Tuning a minibinder against an acyl carrier protein

The starting design is a 73-residue minibinder that lays its first and third helices against a mostly helical face of an acyl carrier protein from Rufibacter. The structures here are computed, and every verdict on binding is a prediction drawn from a modeled interface, with nothing measured.

Target sequence: MISLAVPSVTQKVVKIINDVKRIRPSRLRTSSDLSKEFGFDTVDLVSVIWELEKSFEIDIPDELPLNTLGDLVDFVSSHSKNLN

Starting binder sequence: SPIREERMRRKVIRFGEALRDYMEELKKQNNEELQKKVQAAIDDINEAIKEATLERFQEVLDKLFALTKEINQ

Co-folded model of the target and the binder:
Amino acid sequence: MISLAVPSVTQKVVKIINDVKRIRPSRLRTSSDLSKEFGFDTVDLVSVIWELEKSFEIDIPDELPLNTLGDLVDFVSSHSKNLN
Amino acid sequence: SPIREERMRRKVIRFGEALRDYMEELKKQNNEELQKKVQAAIDDINEAIKEATLERFQEVLDKLFALTKEINQ
Repeated sequence: MISLAVPSVTQKVVKIINDVKRIRPSRLRTSSDLSKEFGFDTVDLVSVIWELEKSFEIDIPDELPLNTLGDLVDFVSSHSKNLN
Repeated sequence: SPIREERMRRKVIRFGEALRDYMEELKKQNNEELQKKVQAAIDDINEAIKEATLERFQEVLDKLFALTKEINQ
């Protein structure tokens, strides 16, 4: 079921990723590694992390190996009260 | 909070390291206009580190996010 008014955590994370570097929705899966599959460099990845921290009001430790969409969604879902 | 400030400081430093690496790639491409923008961002990072306030780190990180979007357009 798709919410027309309130995007899911996954939808919000995907939007932030695409704000940094566009990926066709059909190519982006939970297992997708942003660096290896879509060429996100360190500048891109730090940018995604910063925007996630602001959007979800969380702190994401630098040492965590958050490599895939699924990693990001799982972390955000586990650490944020902002779960529309 | 000192913990949040330190995390933001490290994020700013990491961004600076990434931009310095990226600058080396830009020099190979002979893109002078983008080199100027990236150098300005590196300089702003250095100033933010000297000032060392939470507000300055937040401001720089927002600018760097905007720059990243511009680079990828």

On binder helix 1, Phe15, Ala18 and Leu19 cover a largely nonpolar patch around target Val43 and Val46, while Lys11 pairs with target Glu53 and Asp62. Target Trp50 lies between binder Met8 and the helix 3 residues Gln58, Leu61 and Asp62 (each chain has an Asp62). Farther along helix 3, Phe65, Thr68 and Asn72 meet the area around target Val20, Asp44 and Ser47. Each new design is made from, and compared with, the best so far, called the incumbent.

Q: What happens with Y22K and Q58E together?

A: Predicted binding is stronger, and this design becomes the incumbent. Tyr22 on helix 1 has no lasting contact with the target, whereas lysine forms a salt bridge with Asp41 in a target loop. Binder position 58 rests against target Trp50 before and after. The new charge pair is the likelier cause, though this design alone cannot separate the substitutions.

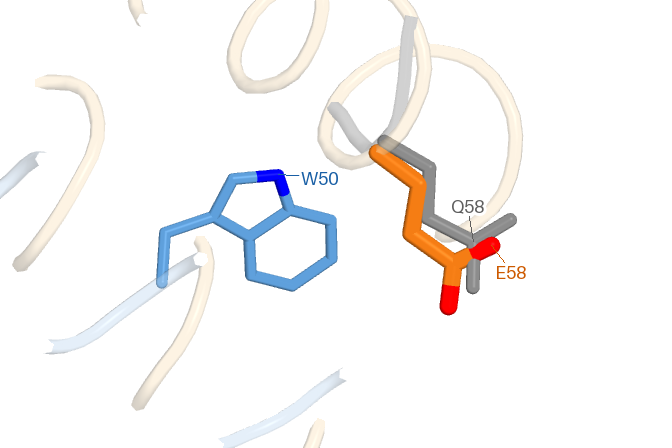
Q58E beside target Trp50, with the old side chain in gray, the new one in orange and the target in blue. Each close-up shows one of several predicted models, with close polar atoms joined by dashes; only those that persist from model to model count as bonds in the text.

Q: What does R10K do on helix 1?

A: Computed binding is about the same, so the incumbent stays. Arg10 forms a salt bridge with target Asp62, which the shorter lysine only grazes. That bridge appears to contribute little.

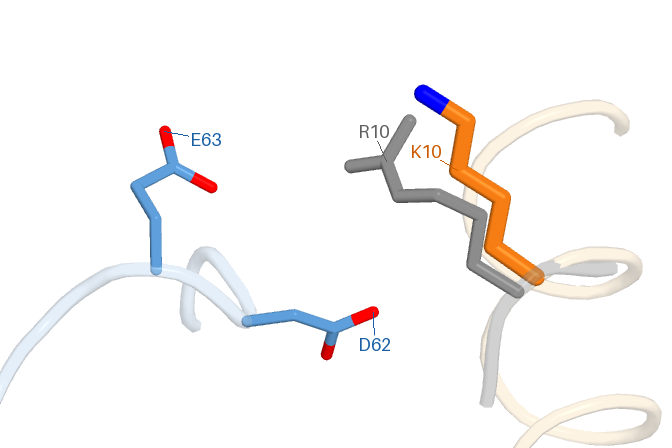
R10K near target Asp62 and Glu63.

Q: How do R4M and L61M fare?

A: They come out level in the prediction and are not kept. Methionine at binder position 4 gives up a salt bridge to target Asp59, while Met61 lies against target Trp50 as leucine does. Binder Lys11 picks up a bridge to Asp59, perhaps compensating, and Arg10 loses its bridge to target Asp62.

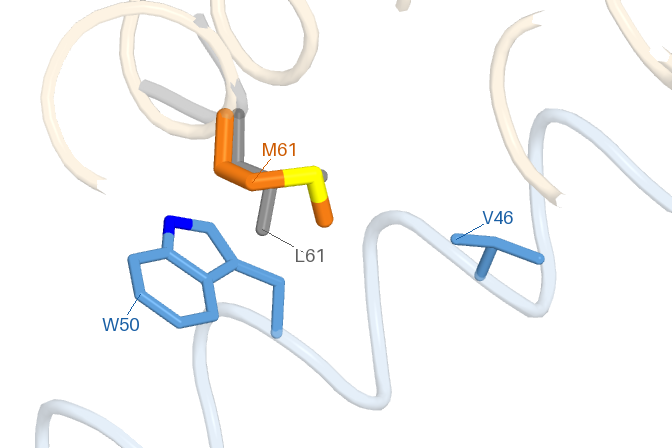
L61M with target Val46 and Trp50.

Q: What if E58Q restores the original glutamine?

A: Predicted binding hardly moves, and the incumbent keeps Glu58. Glutamine only brushes target Trp50, and the salt bridges from binder Arg4 and Arg10 drop away. Since this reversal costs so little, Y22K probably accounts for the earlier gain.

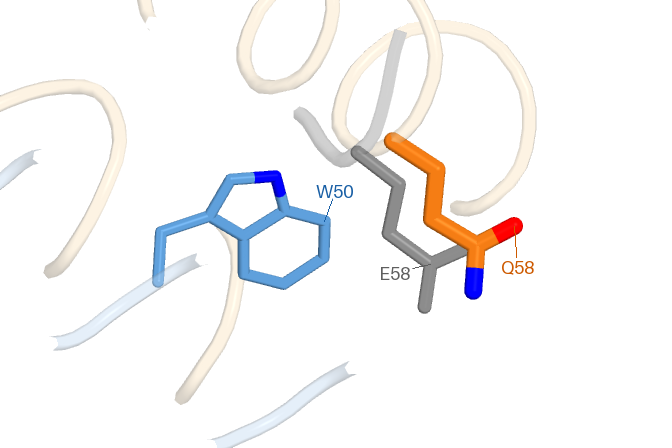
E58Q next to target Trp50.

Q: Where do L19D and E58R lead?

A: Computed binding goes down sharply, and both are discarded. Arg58 still leans on target Trp50. Binder position 19 only skims target Val43 as either leucine or aspartate, but nearby Phe15 loses its hold on that valine. A carboxylate beside a nonpolar patch may be costly because it must shed water, although the charge reversal at 58 could also matter.

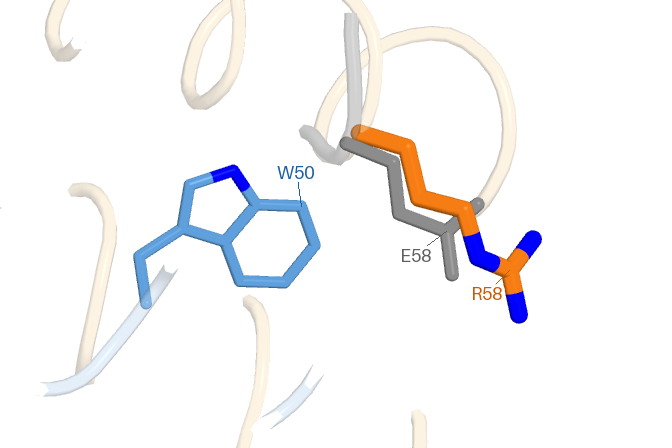
E58R alongside target Trp50.

Q: What comes of E6M, R7H and R14K, all on helix 1?

A: The design is predicted to bind more tightly, and all three substitutions pass into the incumbent. Arg7 contacts only target Asp59, through packing and a salt bridge. His7 instead nestles against target Glu53, Asp59 and Ile60 and hydrogen bonds to Glu53.

Binder position 6 stays off the interface, and Lys14 keeps target Val46 while letting go of Thr42. The compact histidine ring's fit against the target loop is a plausible explanation, but it is not tested alone.

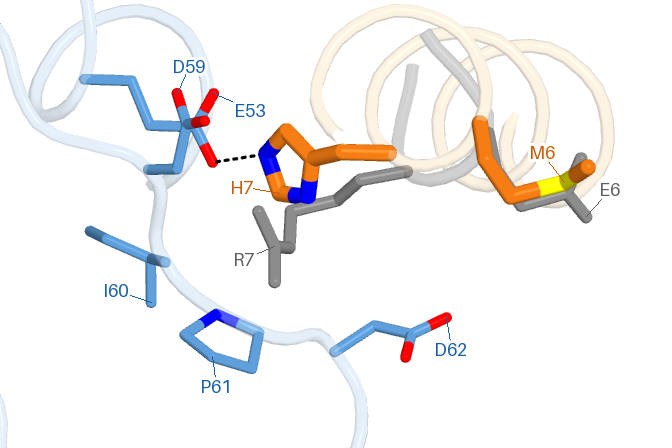
R7H and E6M with target Glu53 and the loop from Asp59 to Asp62.

Q: How does the model treat M8Q, D62L and F65L?

A: Predicted binding is weaker, so the incumbent stands. Gln8 loses methionine's contact with target Trp50. Leucine at binder position 62 cannot make aspartate's hydrogen bond to Trp50 or its salt bridge to target Lys54. Leu65 meets target Val43 in place of Val20, Ser47 and Glu51, and the binder shifts as a whole. Stripping partners from Trp50 may be what unsettles it.

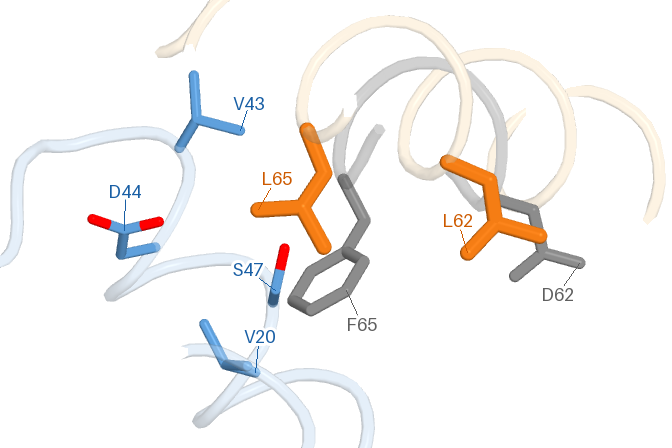
F65L and D62L with target Val20, Val43, Asp44 and Ser47, the old binder overlaid on the new pose.

Q: What about K14R, L19Q and K22E?

A: By the model, this design is far less likely to bind, and it is dropped. The binder cannot be placed reliably, so there are no new contacts to read. In the incumbent, these positions meet target Val46, Val43 and Asp41, respectively. Glu22 would face a like charge and Gln19 would bring a polar group to a valine, either of which could hurt.

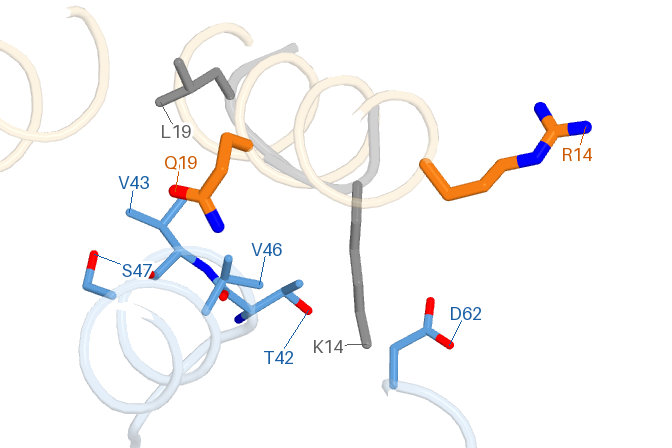
K14R and L19Q superimposed on the earlier design's pose, near target Thr42, Val43 and Val46.

Q: What is the effect of F15H, K22F and L61H?

A: The trio comes out behind in the prediction and is set aside. His15 keeps target Val46 and Ser47 but loses Val43, while Phe22 reaches Val43 at the price of the salt bridge to target Asp41. His61 touches target Trp50, Glu51 and Lys54 and hydrogen bonds to Glu51, yet binder Asp62 loses its bond to Trp50. The new contacts apparently do not repay the lost ones.

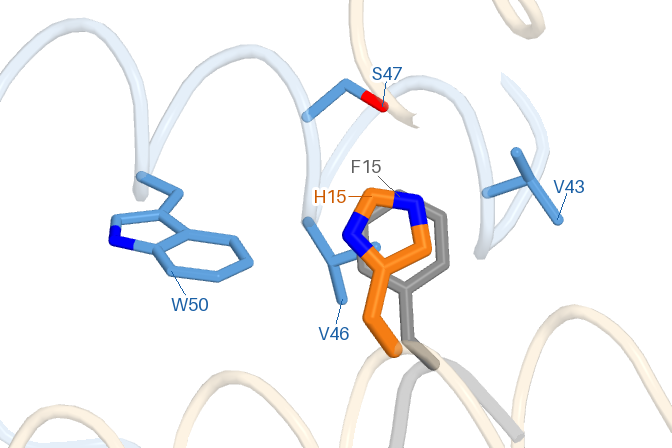
F15H among target Val43, Val46, Ser47 and Trp50.

Q: How do E58R and D62F play out on helix 3?

A: Computed binding goes down, and neither is kept. Arg58 leaves target Trp50. Phe62 lies against target Lys54, but its ring replaces neither aspartate's salt bridge there nor its hydrogen bond to Trp50. As with D62L, this suggests a preference for a carboxylate at binder position 62, though both designs carry other changes.

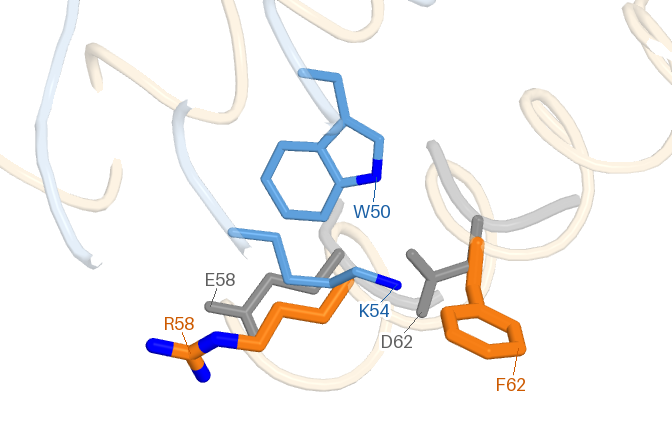
D62F and E58R with target Trp50 and Lys54.

Q: What follows from M8F, R10E and A18G?

A: Predicted binding is essentially unchanged, and the incumbent remains. Phe8 takes over methionine's contact with target Trp50. Glu10 puts a negative charge near target Asp62, and Gly18, lacking alanine's methyl group, keeps only faint contact with target Thr42 and Val43. The contacts do not explain why these apparent drawbacks cost so little.

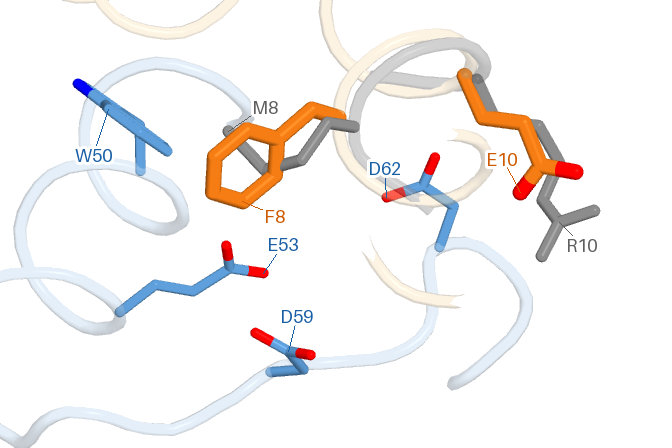
M8F and R10E with target Trp50, Glu53, Asp59 and Asp62.

Q: What does F65V do by itself?

A: Computed binding goes up, and Val65 joins the incumbent. Phenylalanine at this helix 3 site touches target Val20, Ser47 and Glu51. Valine keeps the latter two and trades Val20 for Trp50. Binder Lys69 now settles against target Asp19 and Val20. The smaller nonpolar side chain may let the helix seat better, enough to outweigh binder Asp62 coming close to the like charge of target Glu51.

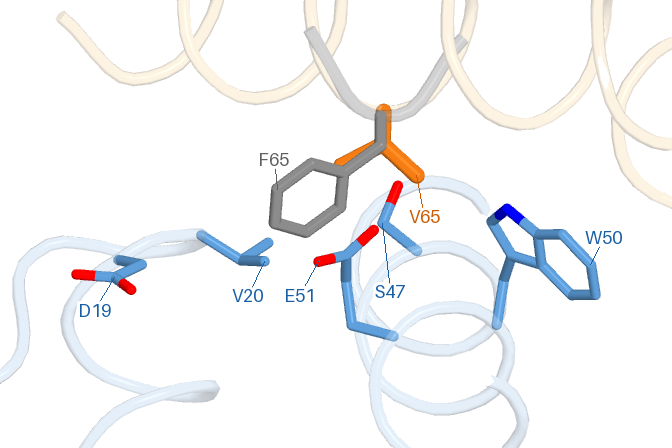
F65V amid target Asp19, Val20, Ser47, Trp50 and Glu51.

Q: And K69I, one turn along the helix?

A: The prediction is a near tie, so Lys69 stays. Isoleucine scarcely reaches target Asp19 and Val20, where the longer lysine rests. Those contacts therefore seem unlikely to be the main benefit of F65V.

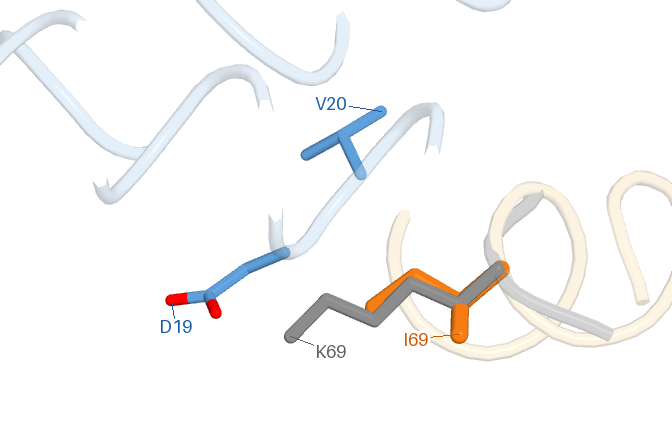
K69I opposite target Asp19 and Val20.

Q: How does F15E fare?

A: The design is predicted to bind much more weakly and is rejected. Phe15 spans target Val43, Val46 and Ser47. Glutamate keeps only Val46 and sits near the negative charge of target Asp62. The binder moves, and its His7 loses target Glu53. This lone substitution suggests that nonpolar cover over the target's valines anchors helix 1.

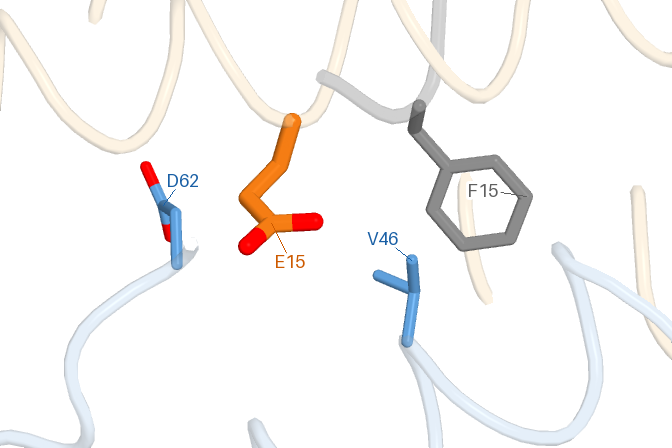
F15E with target Val46 and Asp62, the old binder overlaid on the new pose.

Q: What do L19R and L64F bring?

A: Predicted binding is far weaker, leaving the incumbent in place. Arg19 loses most of leucine's contact with target Val43. On helix 3, Leu64 only grazes target Ser47, whereas Phe64 reaches Val43. Farther off, binder Arg4 and His7 lose their links to target Asp59 and Glu53, respectively. Added charge or bulk around Val43 may disturb how helix 1 lies.

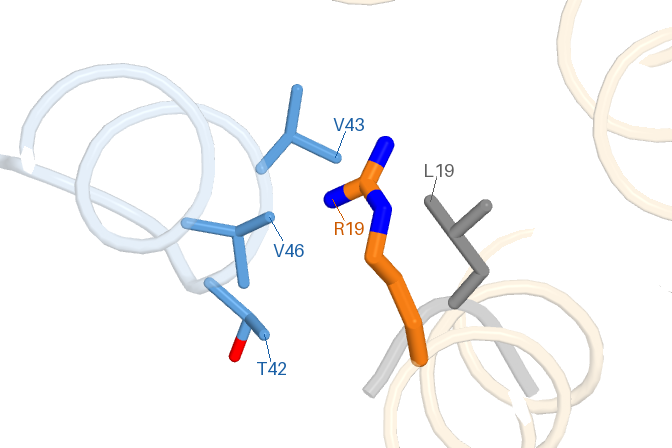
L19R near target Thr42, Val43 and Val46, with the old binder superimposed on the new pose.

Q: What happens with H7N, L19I and K69N?

A: This design comes out far behind in the prediction and is not carried forward. Asn7 loses histidine's hydrogen bond and packing, retaining just a light touch on target Asp59. Ile19 hardly meets target Val43, and Asn69 slips from target Asp19 and Val20. Because K69I loosens those last contacts harmlessly, binder positions 7 and 19 are the likelier causes. Isoleucine is as nonpolar as leucine, so shape may matter too.

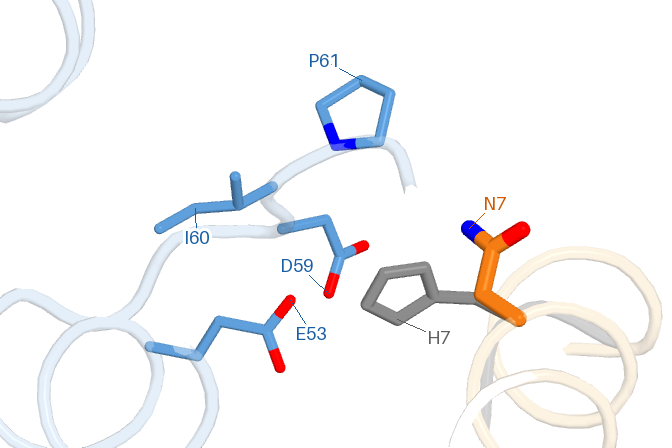
H7N beside target Glu53, Asp59, Ile60 and Pro61.

Q: Where do H7R, K14R and K22F leave the design?

A: It is less likely to bind, by the model, so the incumbent holds. Arg7 exchanges histidine's broader fit for a salt bridge to target Asp59, and Arg14 gains one to target Asp62 while leaving Thr42. Phe22 forfeits the bridge to target Asp41, and binder Lys11 lifts off target Val46 and Trp50. Salt bridges, it seems, are not interchangeable across this surface.

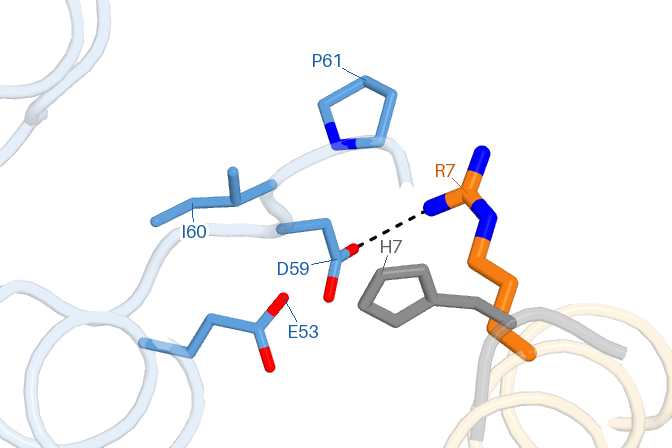
H7R facing target Glu53, Asp59, Ile60 and Pro61.

Q: What does E58Y change?

A: Computed binding stays about level, and Glu58 is retained. Tyrosine sits against target Trp50 as glutamate does, while binder Lys11 and Lys14 lose touch with target Val46 and Thr42, respectively. An aromatic ring offers no evident advantage here.

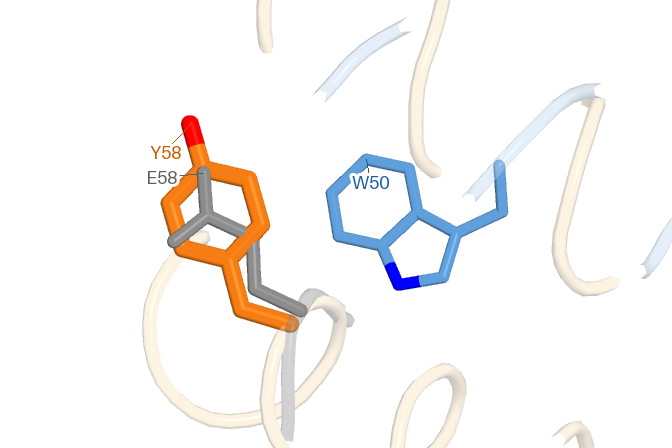
E58Y against target Trp50.

Q: How does T68V compare?

A: Predicted binding is much the same, and Thr68 stays. Valine has a similar shape and preserves the contacts with target Val43 and Ser47, but lacks the hydroxyl that hydrogen bonds to Ser47. That bond appears dispensable.

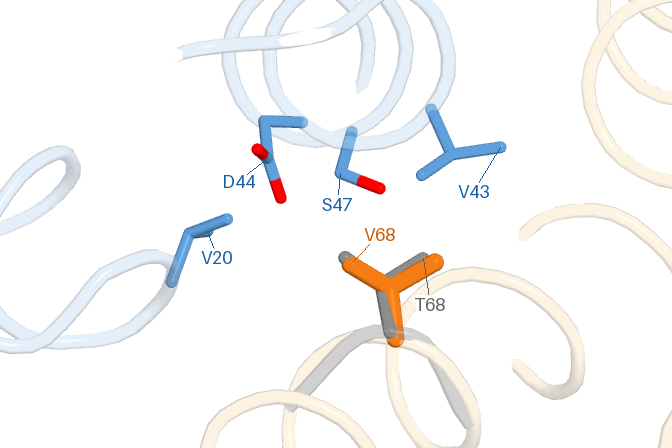
T68V with target Val20, Val43, Asp44 and Ser47.

The best design overall is the incumbent established by F65V, which carries E6M, R7H, R14K, Y22K, Q58E and F65V. Its predicted binding is far stronger than the starting design's, and its interface is modeled with confidence.

Final binder sequence: SPIREMHMRRKVIKFGEALRDKMEELKKQNNEELQKKVQAAIDDINEAIKEATLERFEEVLDKLVALTKEINQ

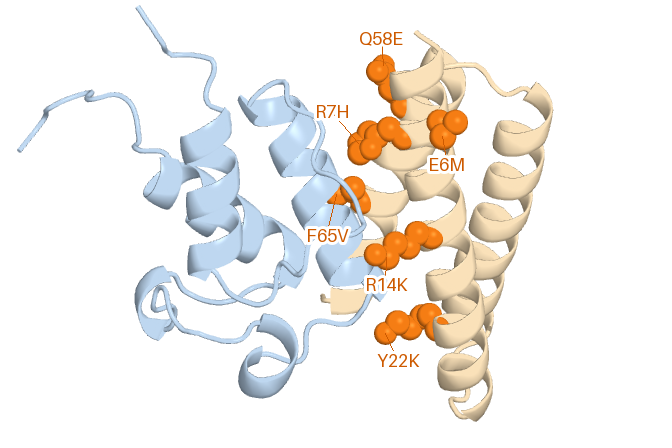
The whole final complex, with the target in pale blue, the binder in pale orange and side chains that differ from the start as orange spheres.

The predictions favor a binder that covers target Val43 and Val46 with nonpolar side chains. Binder Phe15 has the most direct support. Leu19 is never changed alone, but every design replacing it falls far behind. On either side of this patch, the favored designs have Lys22 pairing with target Asp41 and His7 fitting against target Glu53, Asp59 and Ile60.

Around target Trp50, the model favors nonpolar residues at binder positions 8 and 61, an aspartate at 62 that also reaches target Lys54, and a compact valine over phenylalanine at 65. Binder positions 10, 58, 68 and 69 each tolerate the single substitutions tried. The changes to avoid, going by these predictions, are charged or polar residues at binder positions 15 and 19 and, less certainly, giving up the positive charge at 22, the histidine at 7 or the carboxylate at 62.